The target was beta-phosphoglucomutase from Thermomonosporaceae.

Target sequence: MRTRINGGCVLGESAHSVTSVIFGVDAIVDGAQTTAAAWKTALDPFLRAHAAVHETTFTPFDVRADYLRYMCGRPRLEGLRAFLASRDIVLPFDDLRGLAMSQEEFFLGEVRRYGLRPFASTLAAVRRLHRDGVRTAAVSVHPEGAEILRRAGATDLFDVVMDGLDAPGTALPEHPSAQLYLQVAQRLGASPGHTAVIEASAAGVAAAREGGFGVVVGVDRTGATGLREHGADPVLTDLAELRFRRTRAA

Starting minibinder sequence: MKFKGMTKKEKELFIVDEMIKTGFFIYSGASFLLDQSDDPEIRKLAKEIMSDLEEIFKLLRKIRKALQ

Here is the predicted structure of the unmutated complex.
Amino acid sequence: MRTRINGGCVLGESAHSVTSVIFGVDAIVDGAQTTAAAWKTALDPFLRAHAAVHETTFTPFDVRADYLRYMCGRPRLEGLRAFLASRDIVLPFDDLRGLAMSQEEFFLGEVRRYGLRPFASTLAAVRRLHRDGVRTAAVSVHPEGAEILRRAGATDLFDVVMDGLDAPGTALPEHPSAQLYLQVAQRLGASPGHTAVIEASAAGVAAAREGGFGVVVGVDRTGATGLREHGADPVLTDLAELRFRRTRAA
Amino acid sequence: MKFKGMTKKEKELFIVDEMIKTGFFIYSGASFLLDQSDDPEIRKLAKEIMSDLEEIFKLLRKIRKALQ
Repeated sequence: MRTRINGGCVLGESAHSVTSVIFGVDAIVDGAQTTAAAWKTALDPFLRAHAAVHETTFTPFDVRADYLRYMCGRPRLEGLRAFLASRDIVLPFDDLRGLAMSQEEFFLGEVRRYGLRPFASTLAAVRRLHRDGVRTAAVSVHPEGAEILRRAGATDLFDVVMDGLDAPGTALPEHPSAQLYLQVAQRLGASPGHTAVIEASAAGVAAAREGGFGVVVGVDRTGATGLREHGADPVLTDLAELRFRRTRAA
Repeated sequence: MKFKGMTKKEKELFIVDEMIKTGFFIYSGASFLLDQSDDPEIRKLAKEIMSDLEEIFKLLRKIRKALQ
């Protein structure tokens, strides 16, 4: 149950106090532009070759329209398959994986060179939670998630940071596992029932829901991610409105 | 690869399709070099590779059509 008070969304008010919060890396750092550009870098050579083989017109990947319609906030292979289907292209699973791996490599290359900027509203929310005595963690399914946060200058704000290297086999991006999130809660010393998860990806929302977390908040800054359909409630456009019920003296 | 149990025509179609697939990957690689390289000589050679492959694709399509 949630109640809107003082222009914000208050979580954990009626049933259980939220004592800890886990943030998915996609809710902490702004990677959308870099992700879209990496898709274009990976896909345009493929699309051009496809057009040459089939004697059709080459239409480049559109970093705005195609990204928002097919990729933003969605499982990577699901989005890629849907985009290619819109171009009348069907690929075997291994070829889809190959393109997705190329996109990941280009994305990480850009991040290693230039970093990612954190969302100011997320940093402010983490600082408010700290002042209220709420423990916080950052999680990524990606093995370089902790390095991404370090480059963004965001690591020191969290009590726990875990990525795909900390729990091999539990952090598969296309097959989300609740176990990574449960291990994060364990390191926070918190039960899933008193832990909120804040995610910007459908895969992370699904994993948090499977883990039995008390609240799964979606952050959908574009309106295009469909996080509610994947189990997030509430879904916010901006974490500036996020509030958690404070523990009160008896 | 899986040649066992195929007719002669099926084997020939399989080989032609593998040649197209190989050419596809070479073309895609050349296209990447064209997009990403700062070296004008590499970009020029990438364009030549792509042009030559387009002519090879025409021949492969003709062979494929003749086998159908």

None of the binders described here was made or assayed, and all structures and binding effects are computed predictions.

Variant D35->V + E54->S gave a loss in predicted affinity. In the starting design, D35 on binder helix 1 formed a salt bridge with target R48, while E54 on helix 2 only grazed target A52. The variant could not be placed reliably on the target. Valine cannot pair with an arginine's charge, a plausible cause, although the substitutions were not separated. The starting design remained the parent sequence.

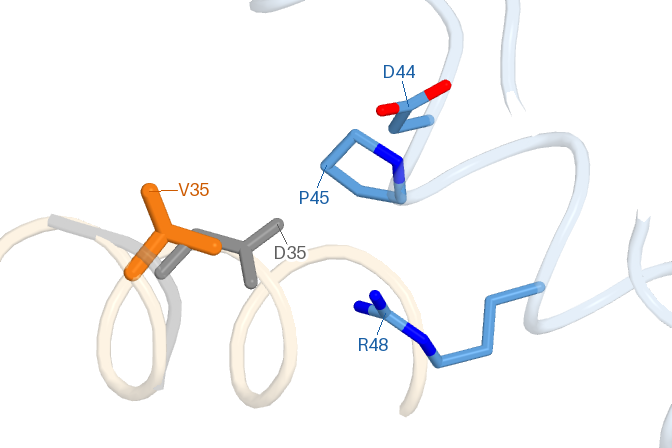
D35->V near target D44, P45 and R48, overlaid on the earlier pose, with the old side chain in gray, the new one in orange and target residues in blue. These views use one predicted model apiece and draw its polar contacts as dashes; the text counts only contacts that most of the models share.

The effect of F57->Y on predicted target engagement was a reduction relative to the parent sequence. F57, on binder helix 2, had rested against target A52 and V53, and the tyrosine variant had no dependable pose. These nonpolar side chains offer no partner for an added hydroxyl, which may explain the loss. F57 was kept.

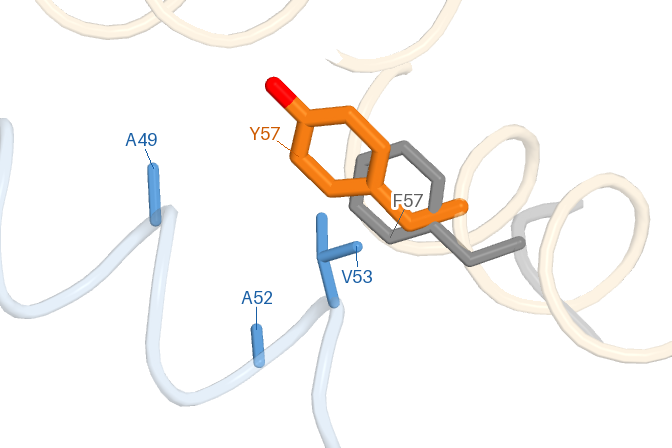
F57->Y beside target A49, A52 and V53.

S28->W was judged a large gain for predicted binding. The serine on binder helix 1 had contacted only target P45, whereas tryptophan kept that contact and extended to target F46 and L99. The broad indole ring probably covered a hydrophobic patch that serine was too small to reach. This variant became the parent sequence.

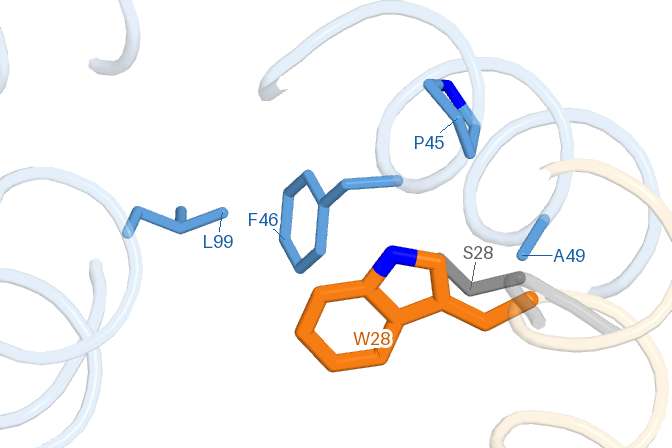
S28->W with target P45, F46, A49 and L99.

The net result of K11->Q + S31->A was improved predicted binding. Position 11, on binder helix 1, had no persistent target contact as either residue. S31 had lain against target P45 and hydrogen-bonded to target R48; alanine gave up the hydrogen bond but packed against both. Binder M50 lost its contact with R48. Alanine favors helices and may have suited this close approach, but its contribution was not isolated. Both substitutions were carried forward.

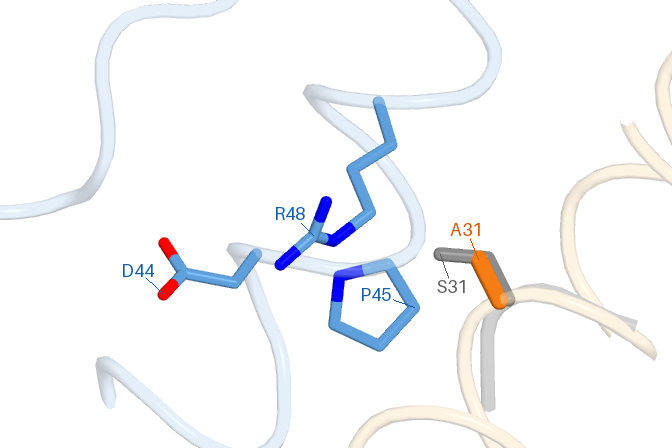
S31->A next to target D44, P45 and R48.

Variant Y27->S showed a large loss in predicted affinity. Y27, on binder helix 1, had spanned target R48, A49 and A52, and serine retained only A49. Binder M50 regained contact with R48 without offsetting the loss. The ring had apparently supplied a broad packing surface that a short polar side chain could not replace. The parent sequence was unchanged.

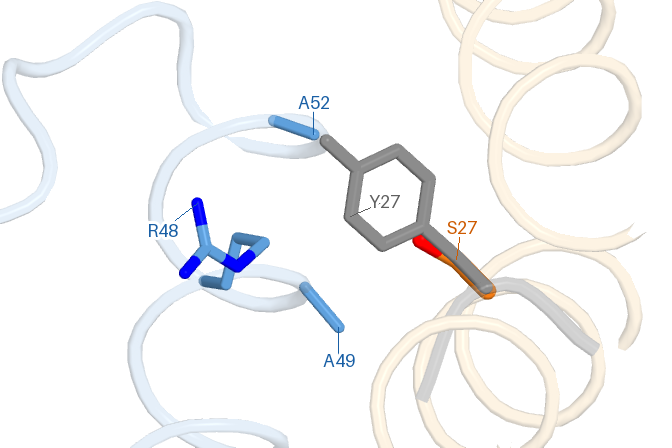
Y27->S facing target R48, A49 and A52.

With F24->Y, predicted target engagement fell far below that of the parent sequence. F24, on binder helix 1, had nestled among target F46, A49, H50 and V53, and no reliable pose was obtained with tyrosine. Since the two differ only by a hydroxyl, the site probably lacked either room or a polar partner for that group. F24 was retained.

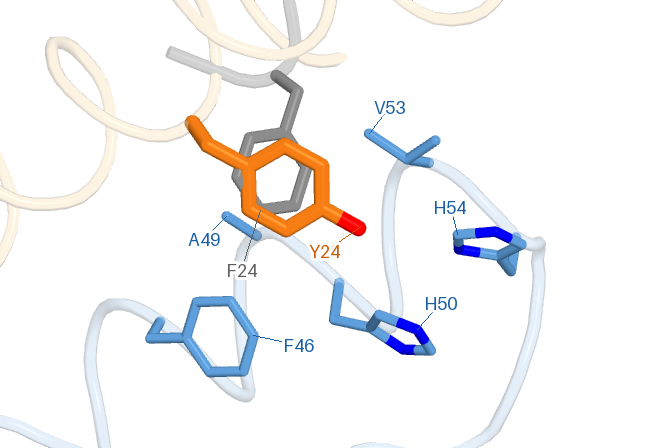
F24->Y among target F46, A49, H50, V53 and H54.

L59->P appeared neutral for predicted binding. Neither leucine nor proline at this position on binder helix 2 made lasting contact with the target, although binder R61 gained a hydrogen bond to the backbone of target A52. Proline usually disrupts helices, but any such cost was not evident in the outcome. The substitution was not adopted.

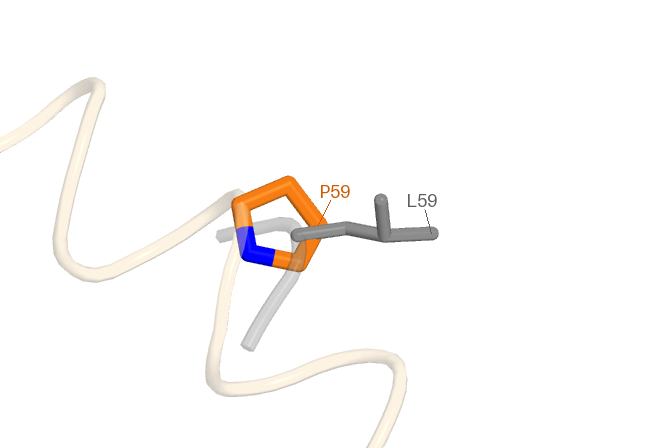
L59->P, with no target residue near enough to be drawn.

On balance, F14->K + I15->V improved predicted binding. Both positions lay on binder helix 1 and had no sustained target contact before or after substitution, so the contacts did not explain the gain. An indirect effect on the binder's own fold or surface was possible. The pair was incorporated into the parent sequence.

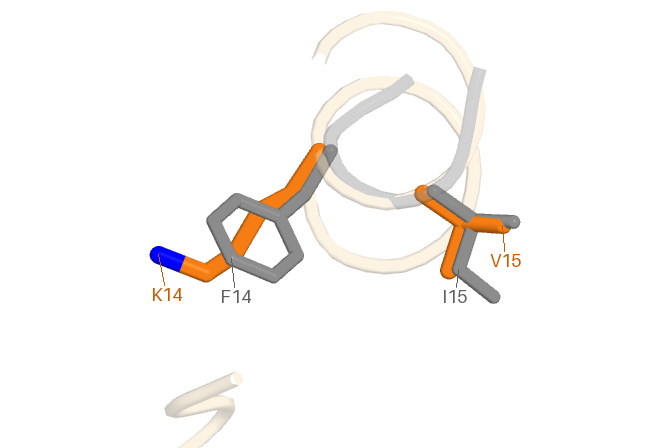
F14->K + I15->V, with no target residue close enough to be shown.

Variant F24->M produced a large drop in predicted affinity. Methionine reached the same target residues as phenylalanine, namely F46, A49, H50 and V53, while binder Q36 lost its contact with target T41. A flexible thioether may have filled the site less snugly than a flat, rigid ring. Together with the tyrosine result, this suggested a need for both the shape and the nonpolar character of phenylalanine, which was kept.

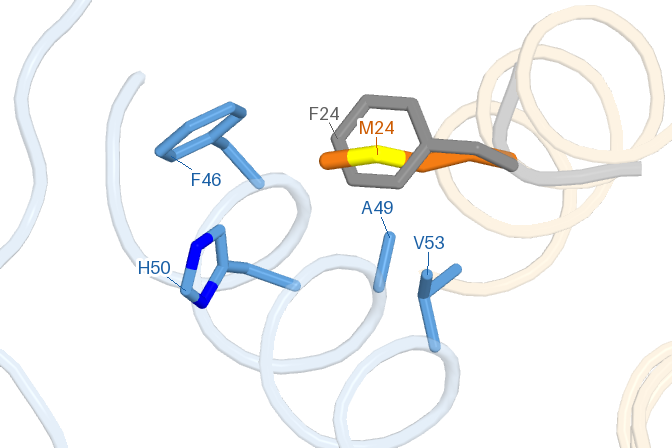
F24->M surrounded by target F46, A49, H50 and V53.

The effect of Y27->I + A31->Q on predicted engagement was a sharp reduction. In the parent sequence, Y27 covered target R48, A49 and A52, and A31 sat against target P45 and R48. The variant's placement was uncertain. Isoleucine lacks the ring's reach and glutamine may have crowded the space alanine occupied, so either could have been responsible. Neither was retained.

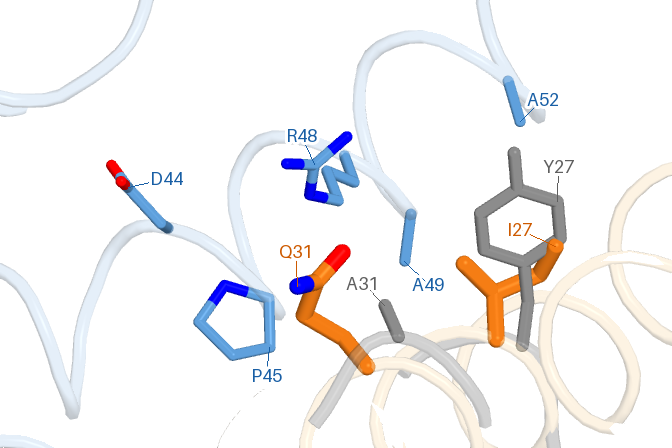
Y27->I + A31->Q overlaid on the earlier pose, with target D44, P45, R48, A49 and A52.

A31->D was assessed as a large loss for predicted binding. Alanine had fitted against target P45 and R48, and the aspartate variant yielded no trustworthy pose. Although R48 might seem an attractive partner for a carboxylate, target D44 was also nearby. Charge repulsion, added bulk or the cost of burying a charge could each have outweighed that attraction. A31 stayed in place.

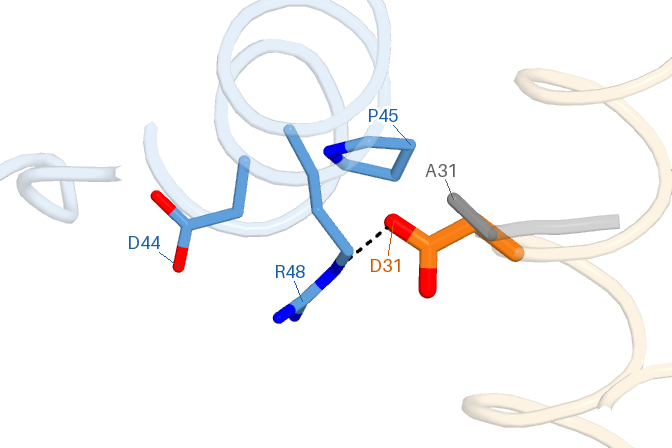
A31->D near target D44, P45 and R48.

The overall result for A31->S + E54->L was much poorer predicted binding. Binder A31 had contacted target P45 and R48, and binder E54 had lightly brushed target A52; the variant could not be positioned with confidence. Serine at 31 had supported a defined interface in earlier designs, which cast some suspicion on the leucine at 54. Because E54 was never changed alone, its role remained unresolved. The parent sequence was kept.

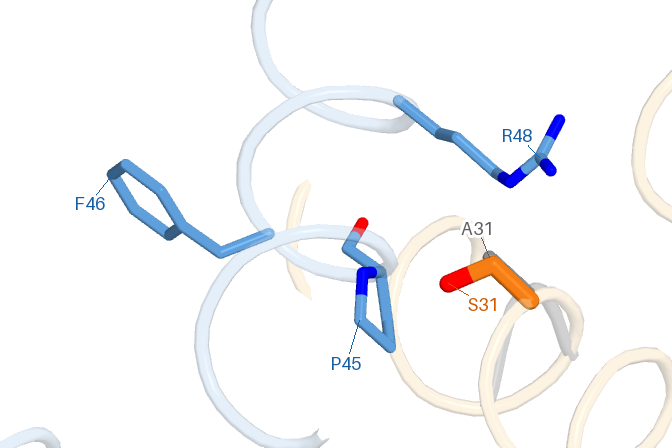
A31->S overlaid on the earlier pose, beside target P45, F46 and R48.

Variant Q36->L + R61->Y incurred a large loss in predicted affinity. Q36, on binder helix 1, had rested against target T41. R61, on helix 2, had hydrogen-bonded to the backbone of target V53 and both packed against and formed a salt bridge with target E55, a loop residue. No reliable pose emerged. Tyrosine cannot supply arginine's positive charge, a likely factor, though the leucine may also have contributed. Both substitutions were discarded.

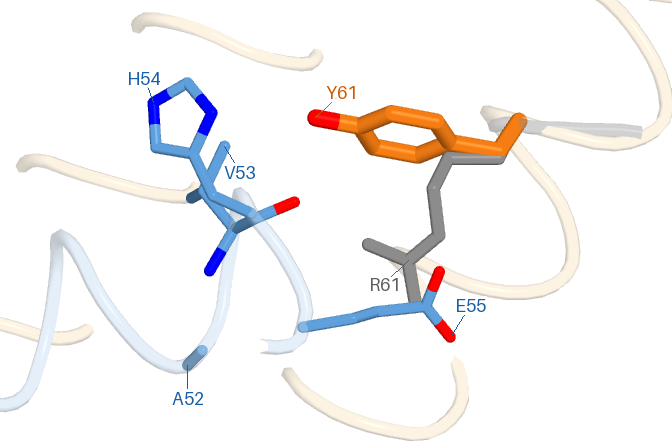
R61->Y overlaid on the earlier pose, with target A52, V53, H54 and E55.

For L34->Y + R61->P, predicted target engagement was greatly reduced relative to the parent sequence. On binder helix 1, tyrosine turned the marginal contact of L34 with target R48 into a packing contact, and binder D35 no longer lay close to the like-charged target D44. Proline at 61, however, kept none of the arginine's interactions with target V53 and E55. That loss, perhaps with distortion of helix 2, probably outweighed any benefit. The variant was not carried forward.

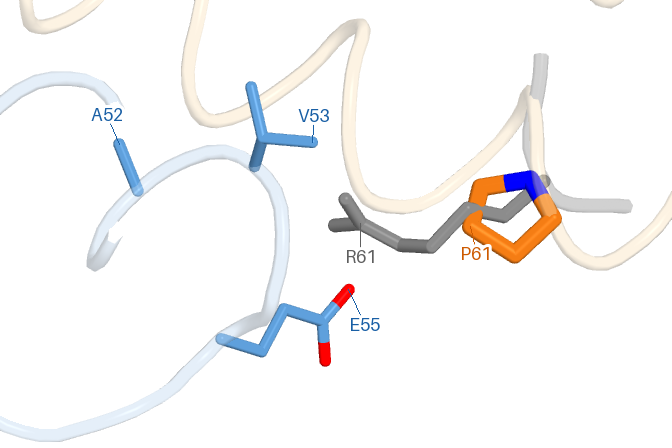
R61->P near target A52, V53 and E55.

W28->R + R61->G amounted to a large loss for predicted binding, and the binder shifted on the target. Arginine at 28 only skimmed target G98, L99 and S102, in place of tryptophan's packing against P45, F46 and L99. Glycine at 61 kept just a faint contact with target V53. Binder F24 came away from target A49, H50 and V53.

New contacts formed between binder I20 and target V53 and between binder Y27 and target P45, along with a salt bridge from binder K21 to target D95, but they did not compensate. Removing a hydrophobic and a polar anchor together may have let the binder slide. The parent sequence stood.

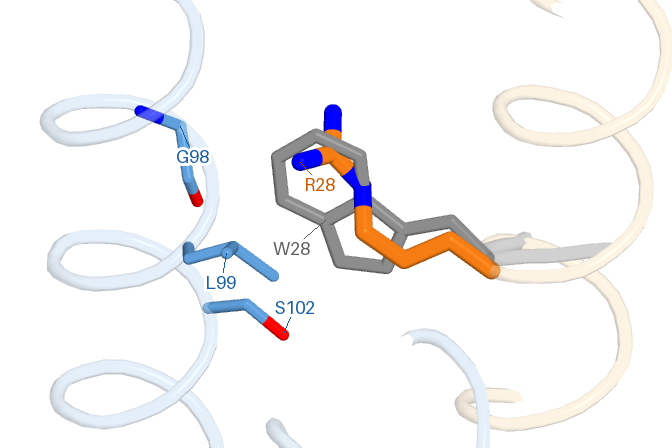
W28->R with target G98, L99 and S102, the previous binder being overlaid on the new pose.

The net result of F32->E was poorer predicted binding. F32, on binder helix 1, had lain against target P45 and F106, and glutamate kept only P45. The proximity of binder D35 to target D44 was relieved, but this was insufficient. A carboxylate was presumably a poor replacement for an aromatic ring on this nonpolar surface. F32 was retained.

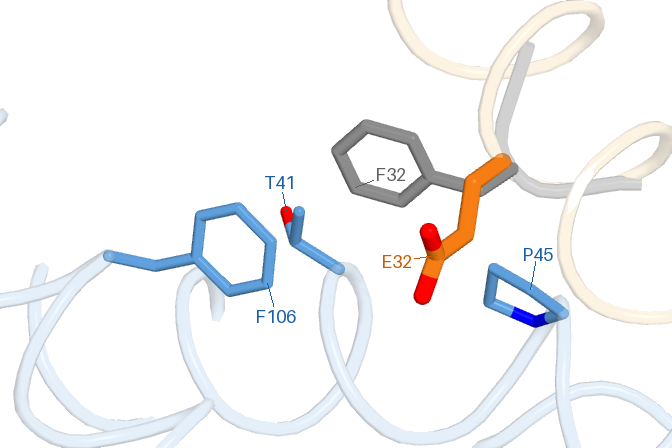
F32->E facing target T41, P45 and F106.

Variant F24->L + F57->A led to a steep fall in predicted affinity. Binder F24 had engaged target F46, A49, H50 and V53, while binder F57 covered target A52 and V53. With both rings gone, no dependable pose was found. The smaller side chains probably left the surface around V53 poorly covered, although their separate effects were unknown. Neither was adopted.

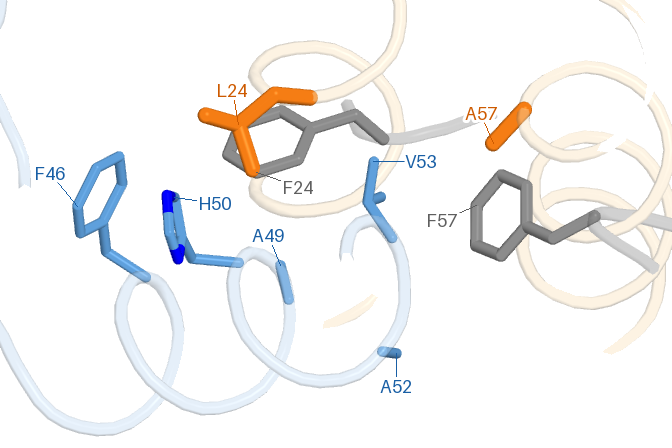
F24->L + F57->A with target F46, A49, H50, A52 and V53.

The effect of F24->Y + Q36->K on predicted engagement was a large reduction. The parent sequence had placed F24 among target F46, A49, H50 and V53 and Q36 against target T41, whereas the variant's placement was unreliable. F24->Y alone had already caused a large predicted loss, so it could account for the result, and little could be inferred about lysine at 36. The parent sequence was retained.

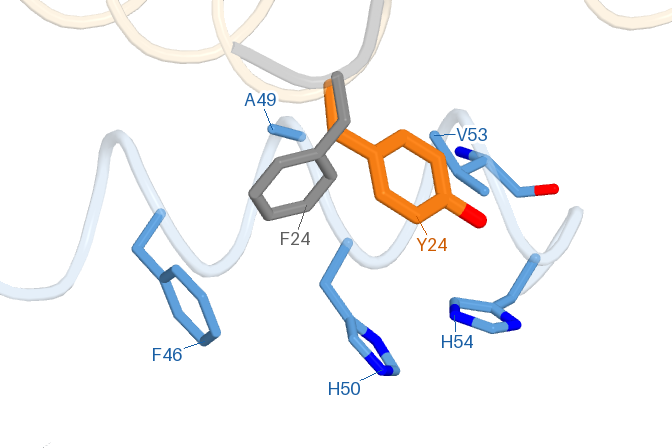
F24->Y overlaid on the earlier pose, among target F46, A49, H50, V53 and H54.

The best design overall carried K11->Q + F14->K + I15->V + S28->W + S31->A. Its predicted binding was far better than that of the starting design, and its interface was modelled with confidence.

Final sequence: MKFKGMTKKEQELKVVDEMIKTGFFIYWGAAFLLDQSDDPEIRKLAKEIMSDLEEIFKLLRKIRKALQ

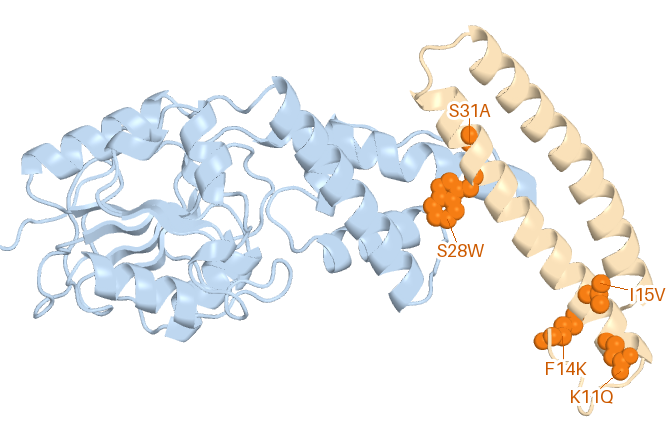
The whole final complex, with the target in pale blue, the binder in pale orange and the side chains that differ from the start as orange spheres.

The predictions favored a binder that covered the helical target surface from P45 to V53 with aromatic side chains. On binder helix 1, these were phenylalanine at 24 against target F46, A49, H50 and V53; tyrosine at 27 across R48, A49 and A52; tryptophan at 28 reaching P45, F46 and L99; and phenylalanine at 32 against P45 and F106. Helix 2 added phenylalanine at 57 over target A52 and V53. Position 31, close to target P45 and R48, fared best with a small, uncharged residue, alanine in the final design.

Polar contacts bordered this core, with binder D35 paired to target R48, Q36 against target T41, and R61 engaging target E55 and the V53 backbone. The predictions favored keeping them, although these positions were only ever changed alongside others. They disfavored an added hydroxyl at 24 or 57, a nonaromatic replacement at 24 or 27, and a negative charge at 31 or 32.